Q: The target is a DUF1840 domain-containing protein: MITFKSKAAQDLDVLKDFAVYVLGLVGKQLGERGVITSDELDGAIAKLEDAVSQAKQARAEHAGHFHEDEPDHAHHEVPPSLAQRVAPFLTMLREAKAQNADIHWGF

The starting antibody Fv, numbered sequentially along each chain, is: VH: EVQLVQSGAEVKKPGSSVKVSCKASGYTFRSSVTSWVRQAPGQGLEWMGEILPDTEKTYYAQKFQGRVTITADESTSTAYMELSSLRSEDTAVYYCARLKDNDNYFLYWGQGTLVTVSS VL: NFMLTQPHSVSESPGKTVTISCTRSSGSDGSNAVQWYQQRPGSAPTTVIYRNTNRPSGVPDRFSGSIDSSSNSASLTISGLKTEDEADYYCQSYDESLKTTVFGGGTKLTVL

A model of the two together, with the target as the first chain:
Amino acid sequence: MITFKSKAAQDLDVLKDFAVYVLGLVGKQLGERGVITSDELDGAIAKLEDAVSQAKQARAEHAGHFHEDEPDHAHHEVPPSLAQRVAPFLTMLREAKAQNADIHWGF
Amino acid sequence: EVQLVQSGAEVKKPGSSVKVSCKASGYTFRSSVTSWVRQAPGQGLEWMGEILPDTEKTYYAQKFQGRVTITADESTSTAYMELSSLRSEDTAVYYCARLKDNDNYFLYWGQGTLVTVSS
Amino acid sequence: NFMLTQPHSVSESPGKTVTISCTRSSGSDGSNAVQWYQQRPGSAPTTVIYRNTNRPSGVPDRFSGSIDSSSNSASLTISGLKTEDEADYYCQSYDESLKTTVFGGGTKLTVL
Repeated sequence: MITFKSKAAQDLDVLKDFAVYVLGLVGKQLGERGVITSDELDGAIAKLEDAVSQAKQARAEHAGHFHEDEPDHAHHEVPPSLAQRVAPFLTMLREAKAQNADIHWGF
Repeated sequence: EVQLVQSGAEVKKPGSSVKVSCKASGYTFRSSVTSWVRQAPGQGLEWMGEILPDTEKTYYAQKFQGRVTITADESTSTAYMELSSLRSEDTAVYYCARLKDNDNYFLYWGQGTLVTVSS
Repeated sequence: NFMLTQPHSVSESPGKTVTISCTRSSGSDGSNAVQWYQQRPGSAPTTVIYRNTNRPSGVPDRFSGSIDSSSNSASLTISGLKTEDEADYYCQSYDESLKTTVFGGGTKLTVL
């Protein structure tokens, strides 16, 4: 469990695998501890928004390639979109940006 | 350009205290850990403790717990290390070092401050 | 709550290759990244390797780092030794459980 912390936001607790994934999208490594500084937040937000946009476009293209009656006989749930998965972290980035604050973990 | 500039050498008597300063420039001081590492003559590097200035969160090596106080002043981008109840074994060069973002390594080091404890 | 053990000294001739070991004591899962510092006499340490294998900008590629999980150790390898490489070398890691930094005892490299 990794806890992202900022003076500008409530703590965000995530599984380690998700922390590695979302930090990778914004060009950071998890490490044993780290920080996204306030001056890096615009870049991180832009990278995360771009990843969401690319995932949304890819999802629309797959819908065009499938004549999928995804048969519901296996009771498959539609997996959450990248936008849904990263929304809490993206909110935290935006809250930190608004207050010119850092985000840190492992401290 | 990242720089860490430390205060000058000091000569102290046993039982007194010393406070070493470390002025940072060229990076966002509040967002980076500043660590303090000492080196006695002919000896290895010994980590003393650290501070994250933004939160003022500190961690100290067990050996120094109760004698060391590390502080930071964001307005001057300066970290301080105070060591009390000095003894001759505390004679050393004291370094500050900046933790590199996302990592646990010291990419930038101050020039060192010699503290001599003698009666 | 671990220690890092280095040989006290190593020596080798100019142009040759030397390897300095750093062995972690038991009680760790072996996941902690290892850093290496060079310290010339009278100077502050400088980083030559971070995160096991990475070189900071300006460090020559003849410096390389490696790990060996079977022996719970890391190594600094310096090829094409130069007289300017004569220095003390320290490994370092972070103890996540204690939130503390651990240095090895240091290795004096002599280039003869």

All structures and outcomes here are computed predictions, not measurements.

What does light-chain Lys99Thr do?

A: Predicted binding is far weaker. In the starting design, this CDR-L3 lysine hydrogen-bonds to the backbone of target Gly106. Threonine is probably too short to do so, though the candidate has no reliable pose to confirm it. The starting design remains the baseline.

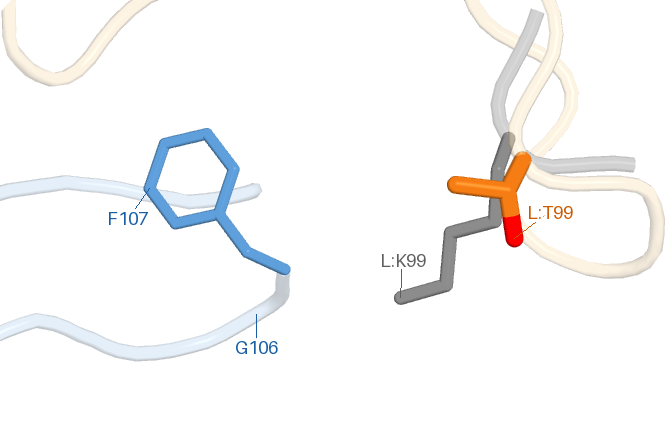
Light-chain Lys99Thr near target Gly106 and Phe107, with the old side chain gray, the new one orange and target residues blue. These views use one predicted model apiece and draw its polar contacts as dashes; the text goes by what most predictions agree on, which may be fewer bonds.

Q: What about heavy-chain Asp54Tyr?

A: Computed binding goes down sharply. This CDR-H2 aspartate packs against target Lys7, forms a salt bridge with it and adds a backbone hydrogen bond. The tyrosine candidate cannot be placed with confidence, but losing the negative charge is a plausible cause.

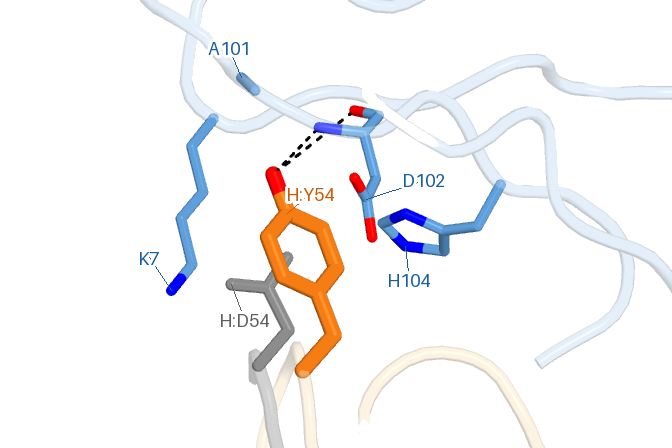
Heavy-chain Asp54Tyr with target Lys7, Asp102 and His104.

Q: How does heavy-chain Asp101Leu fare?

A: Predicted affinity increases, and this candidate becomes the baseline. The aspartate, in CDR-H3, sits near the like charge of target Glu40. Leucine instead packs against target Arg33, Gly34, Val35 and Phe107, apparently trading repulsion for nonpolar contact.

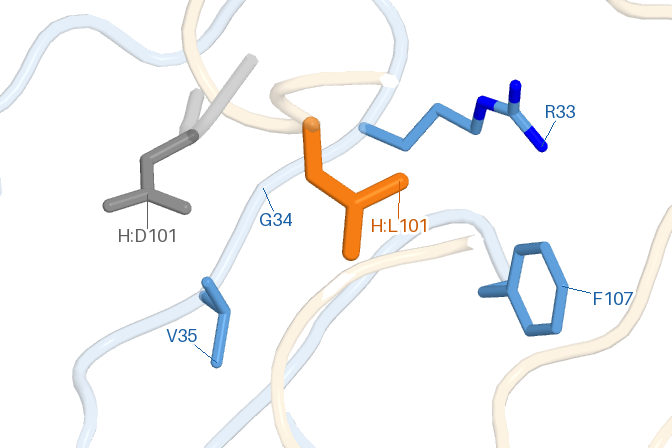
Heavy-chain Asp101Leu among target Arg33, Gly34, Val35 and Phe107, with the old binder overlaid on the new pose.

Q: And next door, heavy-chain Asn102Glu?

A: It is a poorer predicted binder, so asparagine stays. Asparagine rests on target Gly34 and hydrogen-bonds to the Val35 backbone. Glutamate exchanges these contacts for a salt bridge with target Lys28, but also approaches Glu40. Hydrogen bonds from light-chain Ala33 to target Glu32 and from light-chain Arg51 to target Gln29 disappear too. The salt bridge seems not to repay those costs.

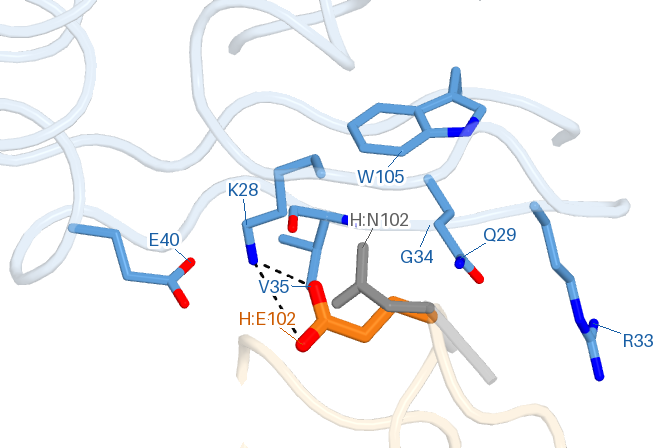
Heavy-chain Asn102Glu with target Lys28, Gly34, Val35 and Glu40.

Q: What happens with light-chain Tyr94Asp?

A: Predicted affinity decreases, and the baseline holds. This CDR-L3 tyrosine lies against target Glu32 and Arg33. Aspartate forms a salt bridge with Arg33 but presses its charge against Glu32, and heavy-chain Asn104 loses its hydrogen bond to Arg33. With opposite target charges side by side, attracting one probably means repelling the other.

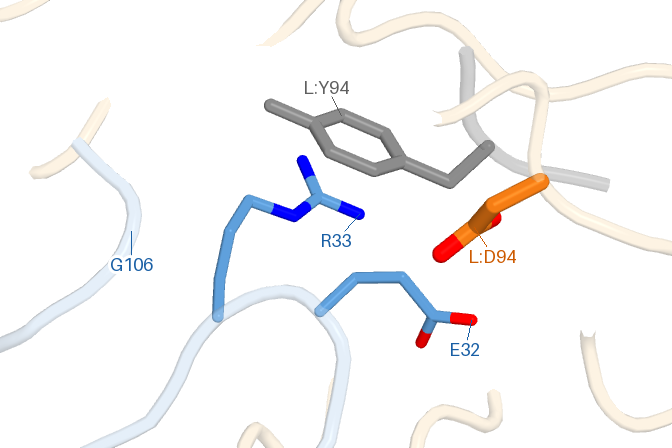
Light-chain Tyr94Asp beside target Glu32 and Arg33.

Q: What is the effect of heavy-chain Ile51Tyr?

A: The mutation is predicted to be harmful and is dropped. Isoleucine, in CDR-H2, only grazes target Phe107, and tyrosine makes no consistent target contact. Elsewhere, heavy-chain Thr55 and Asn104 gain contacts, but heavy-chain Arg30 loses its hydrogen bonds to target Ser38 and Asn100, and heavy-chain Leu101 leaves target Gly34. The bulky ring may act indirectly by shifting the loops.

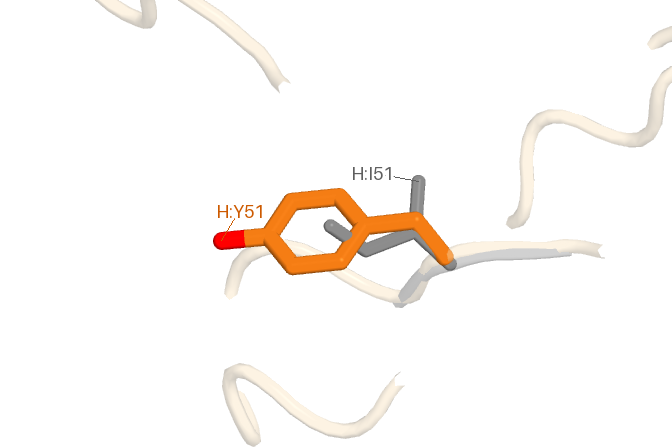
Heavy-chain Ile51Tyr, with no target residue near enough to draw.

Q: How about light-chain Tyr94Val?

A: Computed binding goes down, so tyrosine stays. Valine hardly reaches target Glu32 and Arg33, which the ring covers, although light-chain Asn32 gains packing against Glu32. Valine is probably too short for this spot.

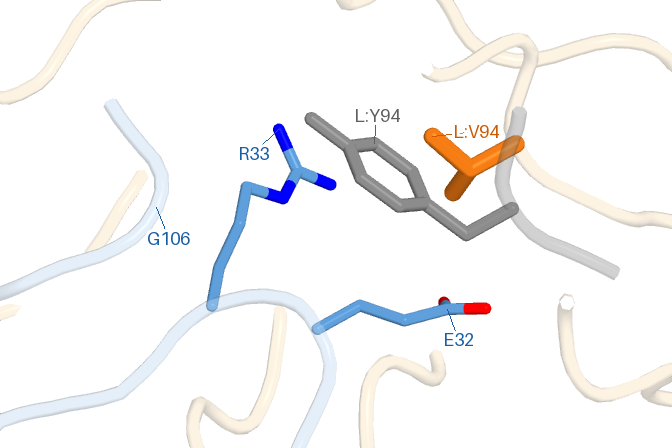
Light-chain Tyr94Val with target Glu32, Arg33 and Gly106.

Q: And heavy-chain Leu99Val?

A: It is predicted to be harmless, with no clear gain, and the baseline is unchanged. Either side chain at this CDR-H3 position just brushes target Arg33. Light-chain Glu96 is no longer close to target Glu32, without evident benefit.

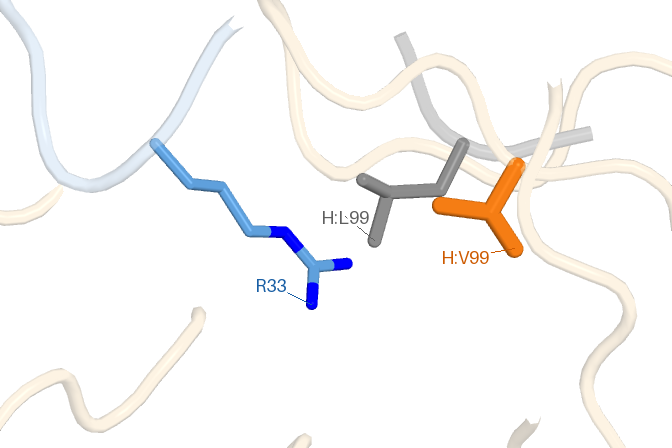
Heavy-chain Leu99Val near target Arg33.

Q: What comes of heavy-chain Lys57Tyr?

A: Predicted binding is about the same, and lysine is kept. Both residues pack against target Phe107 from CDR-H2, so lysine's hydrocarbon stretch seems to serve as well as a ring.

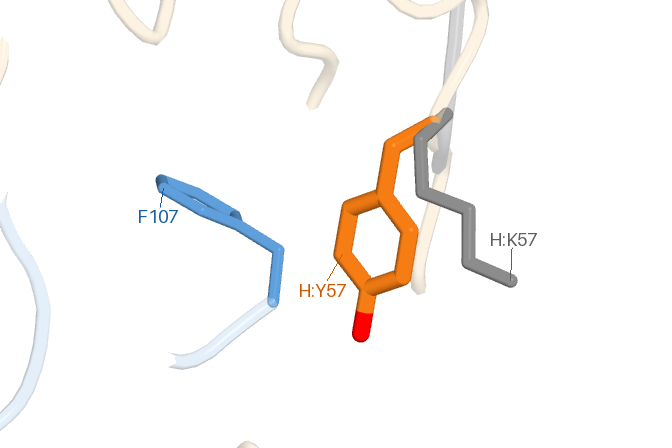
Heavy-chain Lys57Tyr beside target Phe107.

Q: What does heavy-chain Asn104Lys do?

A: This candidate is a far poorer predicted binder. In the baseline, the CDR-H3 asparagine hydrogen-bonds to target Arg33. Lysine yields no dependable pose, but a longer, positive side chain would plausibly crowd and repel that arginine.

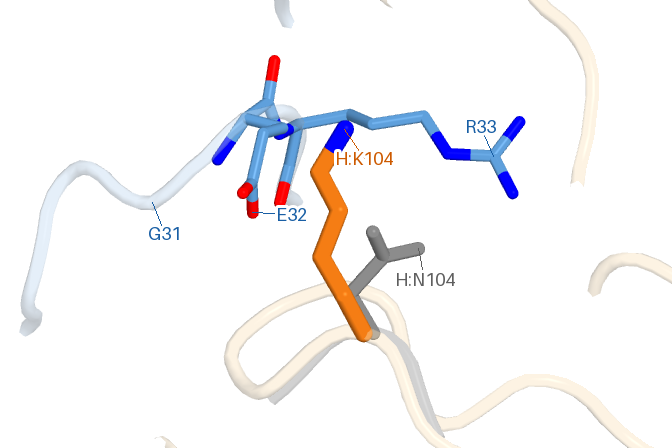
Heavy-chain Asn104Lys overlaid on the baseline pose, with target Gly31, Glu32 and Arg33.

Q: And heavy-chain Asp54Lys?

A: Predicted affinity decreases greatly. Aspartate pairs with target Lys7 while lying near target Asp102. Lysine could in principle pair with Asp102 instead, yet no convincing complex emerges. Together with the tyrosine result, this suggests that the salt bridge to Lys7 outweighs the nearby repulsion.

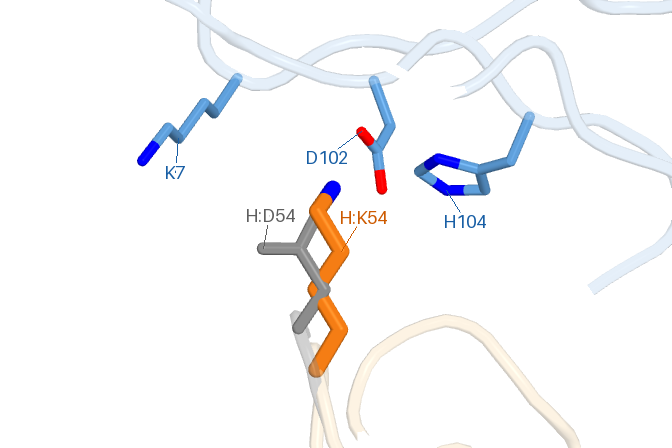
Heavy-chain Asp54Lys with target Lys7, Asp102 and His104.

Q: How does light-chain Tyr94Leu compare?

A: Predicted binding is stronger, and the mutation joins heavy-chain Asp101Leu in the baseline. Tyrosine packs against target Glu32 and Arg33, whereas leucine here keeps only Glu32. Light-chain Glu96 moves away from the like charge of Glu32, light-chain Asn32 gains packing there, and heavy-chain Asn104 switches its hydrogen bond to the Arg33 backbone. Leucine may offer the reach that valine lacks without aspartate's charge.

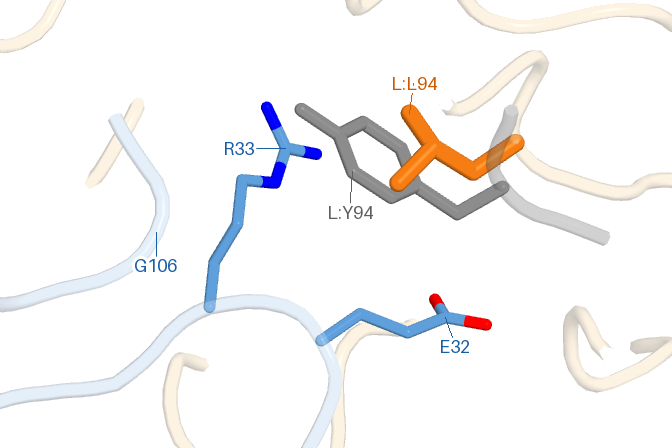
Light-chain Tyr94Leu near target Glu32, Arg33 and Gly106.

Q: What about heavy-chain Arg30Leu?

A: It is predicted to be very harmful. This CDR-H1 arginine forms a salt bridge with target Asp102 and hydrogen-bonds to target Ser38 and the Asn100 backbone. A leucine side chain can do none of that, which may be why the candidate's pose is uncertain.

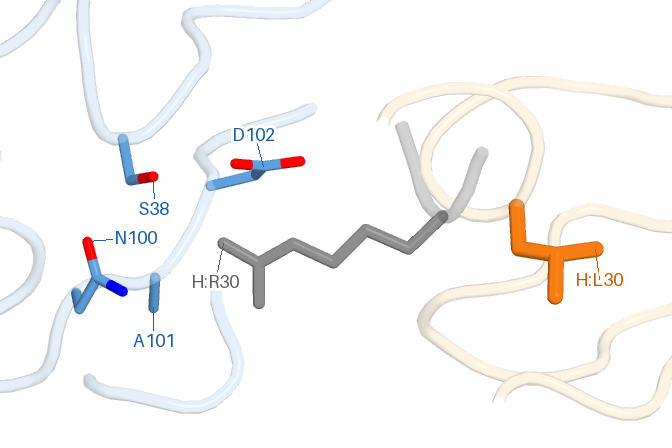
Heavy-chain Arg30Leu overlaid on the baseline pose, with target Ser38, Asn100 and Asp102.

Q: And heavy-chain Leu101Gly?

A: Computed binding goes down steeply, so leucine stays. It nestles against target Arg33, Val35 and Phe107, while glycine has no side chain and gives no trustworthy pose. Since glycine is also uncharged, leucine's advantage over aspartate probably involves filling this space as well as removing a charge.

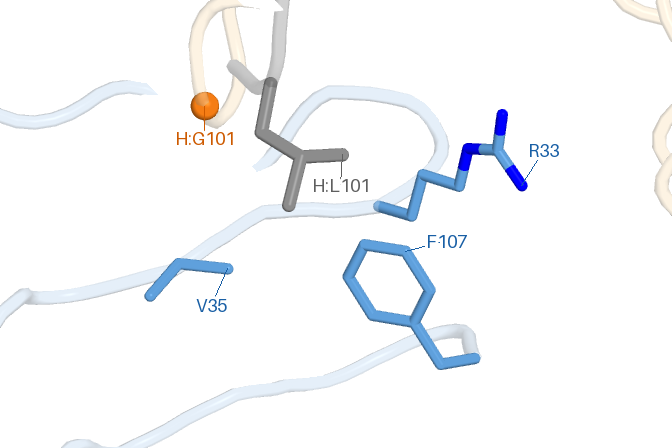
Heavy-chain Leu101Gly among target Arg33, Val35 and Phe107.

Q: What happens with heavy-chain Thr55Leu?

A: The candidate is a better predicted binder and becomes the baseline. Threonine, in CDR-H2, only skims target His104, whereas leucine packs against target Lys5, Ser6 and His104. The longer nonpolar side chain likely covers surface that threonine leaves unused. Among other shifts, light-chain Leu94 gains packing against target Arg33, and light-chain Glu96 again approaches target Glu32.

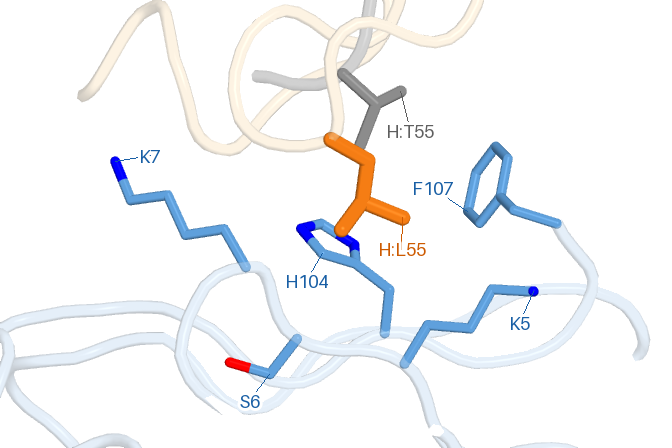
Heavy-chain Thr55Leu with target Lys5, Ser6 and His104.

Q: How does light-chain Leu94Phe fare?

A: Predicted affinity is essentially unchanged, and leucine is retained. Both side chains lie against target Glu32 and Arg33, consistent with a preference for a sizable nonpolar residue. A few contacts change elsewhere, including the loss of heavy-chain Arg30's hydrogen bond to target Ser38, with no clear net effect.

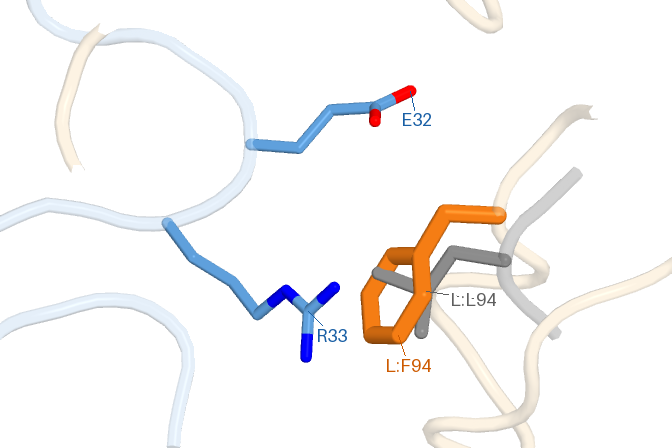
Light-chain Leu94Phe beside target Glu32 and Arg33.

Q: Which candidate ranks highest overall?

A: The one carrying heavy-chain Thr55Leu, heavy-chain Asp101Leu and light-chain Tyr94Leu. Its predicted binding is far stronger than the starting design's, and its interface is modelled with confidence.

Its sequence is: VH: EVQLVQSGAEVKKPGSSVKVSCKASGYTFRSSVTSWVRQAPGQGLEWMGEILPDLEKTYYAQKFQGRVTITADESTSTAYMELSSLRSEDTAVYYCARLKLNDNYFLYWGQGTLVTVSS VL: NFMLTQPHSVSESPGKTVTISCTRSSGSDGSNAVQWYQQRPGSAPTTVIYRNTNRPSGVPDRFSGSIDSSSNSASLTISGLKTEDEADYYCQSLDESLKTTVFGGGTKLTVL

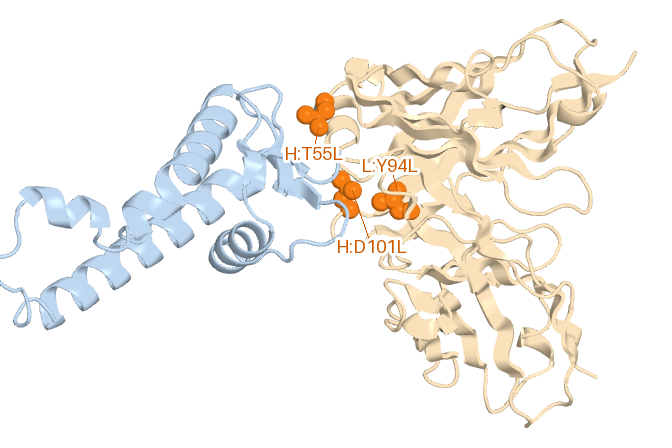
The whole final complex, with the target pale blue, the binder pale orange and side chains that differ from the start as orange spheres.

Q: What does this target want from a binder?

A: The predictions favor keeping a set of polar anchors: heavy-chain Arg30 for target Asp102, heavy-chain Asp54 for target Lys7, heavy-chain Asn102 and Asn104 for the target backbone at Val35 and Arg33, and light-chain Lys99 for the backbone of target Gly106.

Around these, they favor nonpolar side chains with enough reach. Leucine suits heavy-chain position 101, against target Arg33, Val35 and Phe107, and heavy-chain position 55, against target Lys5, Ser6 and His104. Leucine or phenylalanine suits light-chain position 94, over target Glu32 and Arg33.

They disfavor removing or reversing the anchors' charges, shrinking the packing residues, and placing tyrosine at heavy-chain position 51 or lysine at heavy-chain position 104. They also argue against acidic residues at heavy-chain positions 101 and 102 or light-chain position 94, where a target glutamate lies close, even when a salt bridge is available.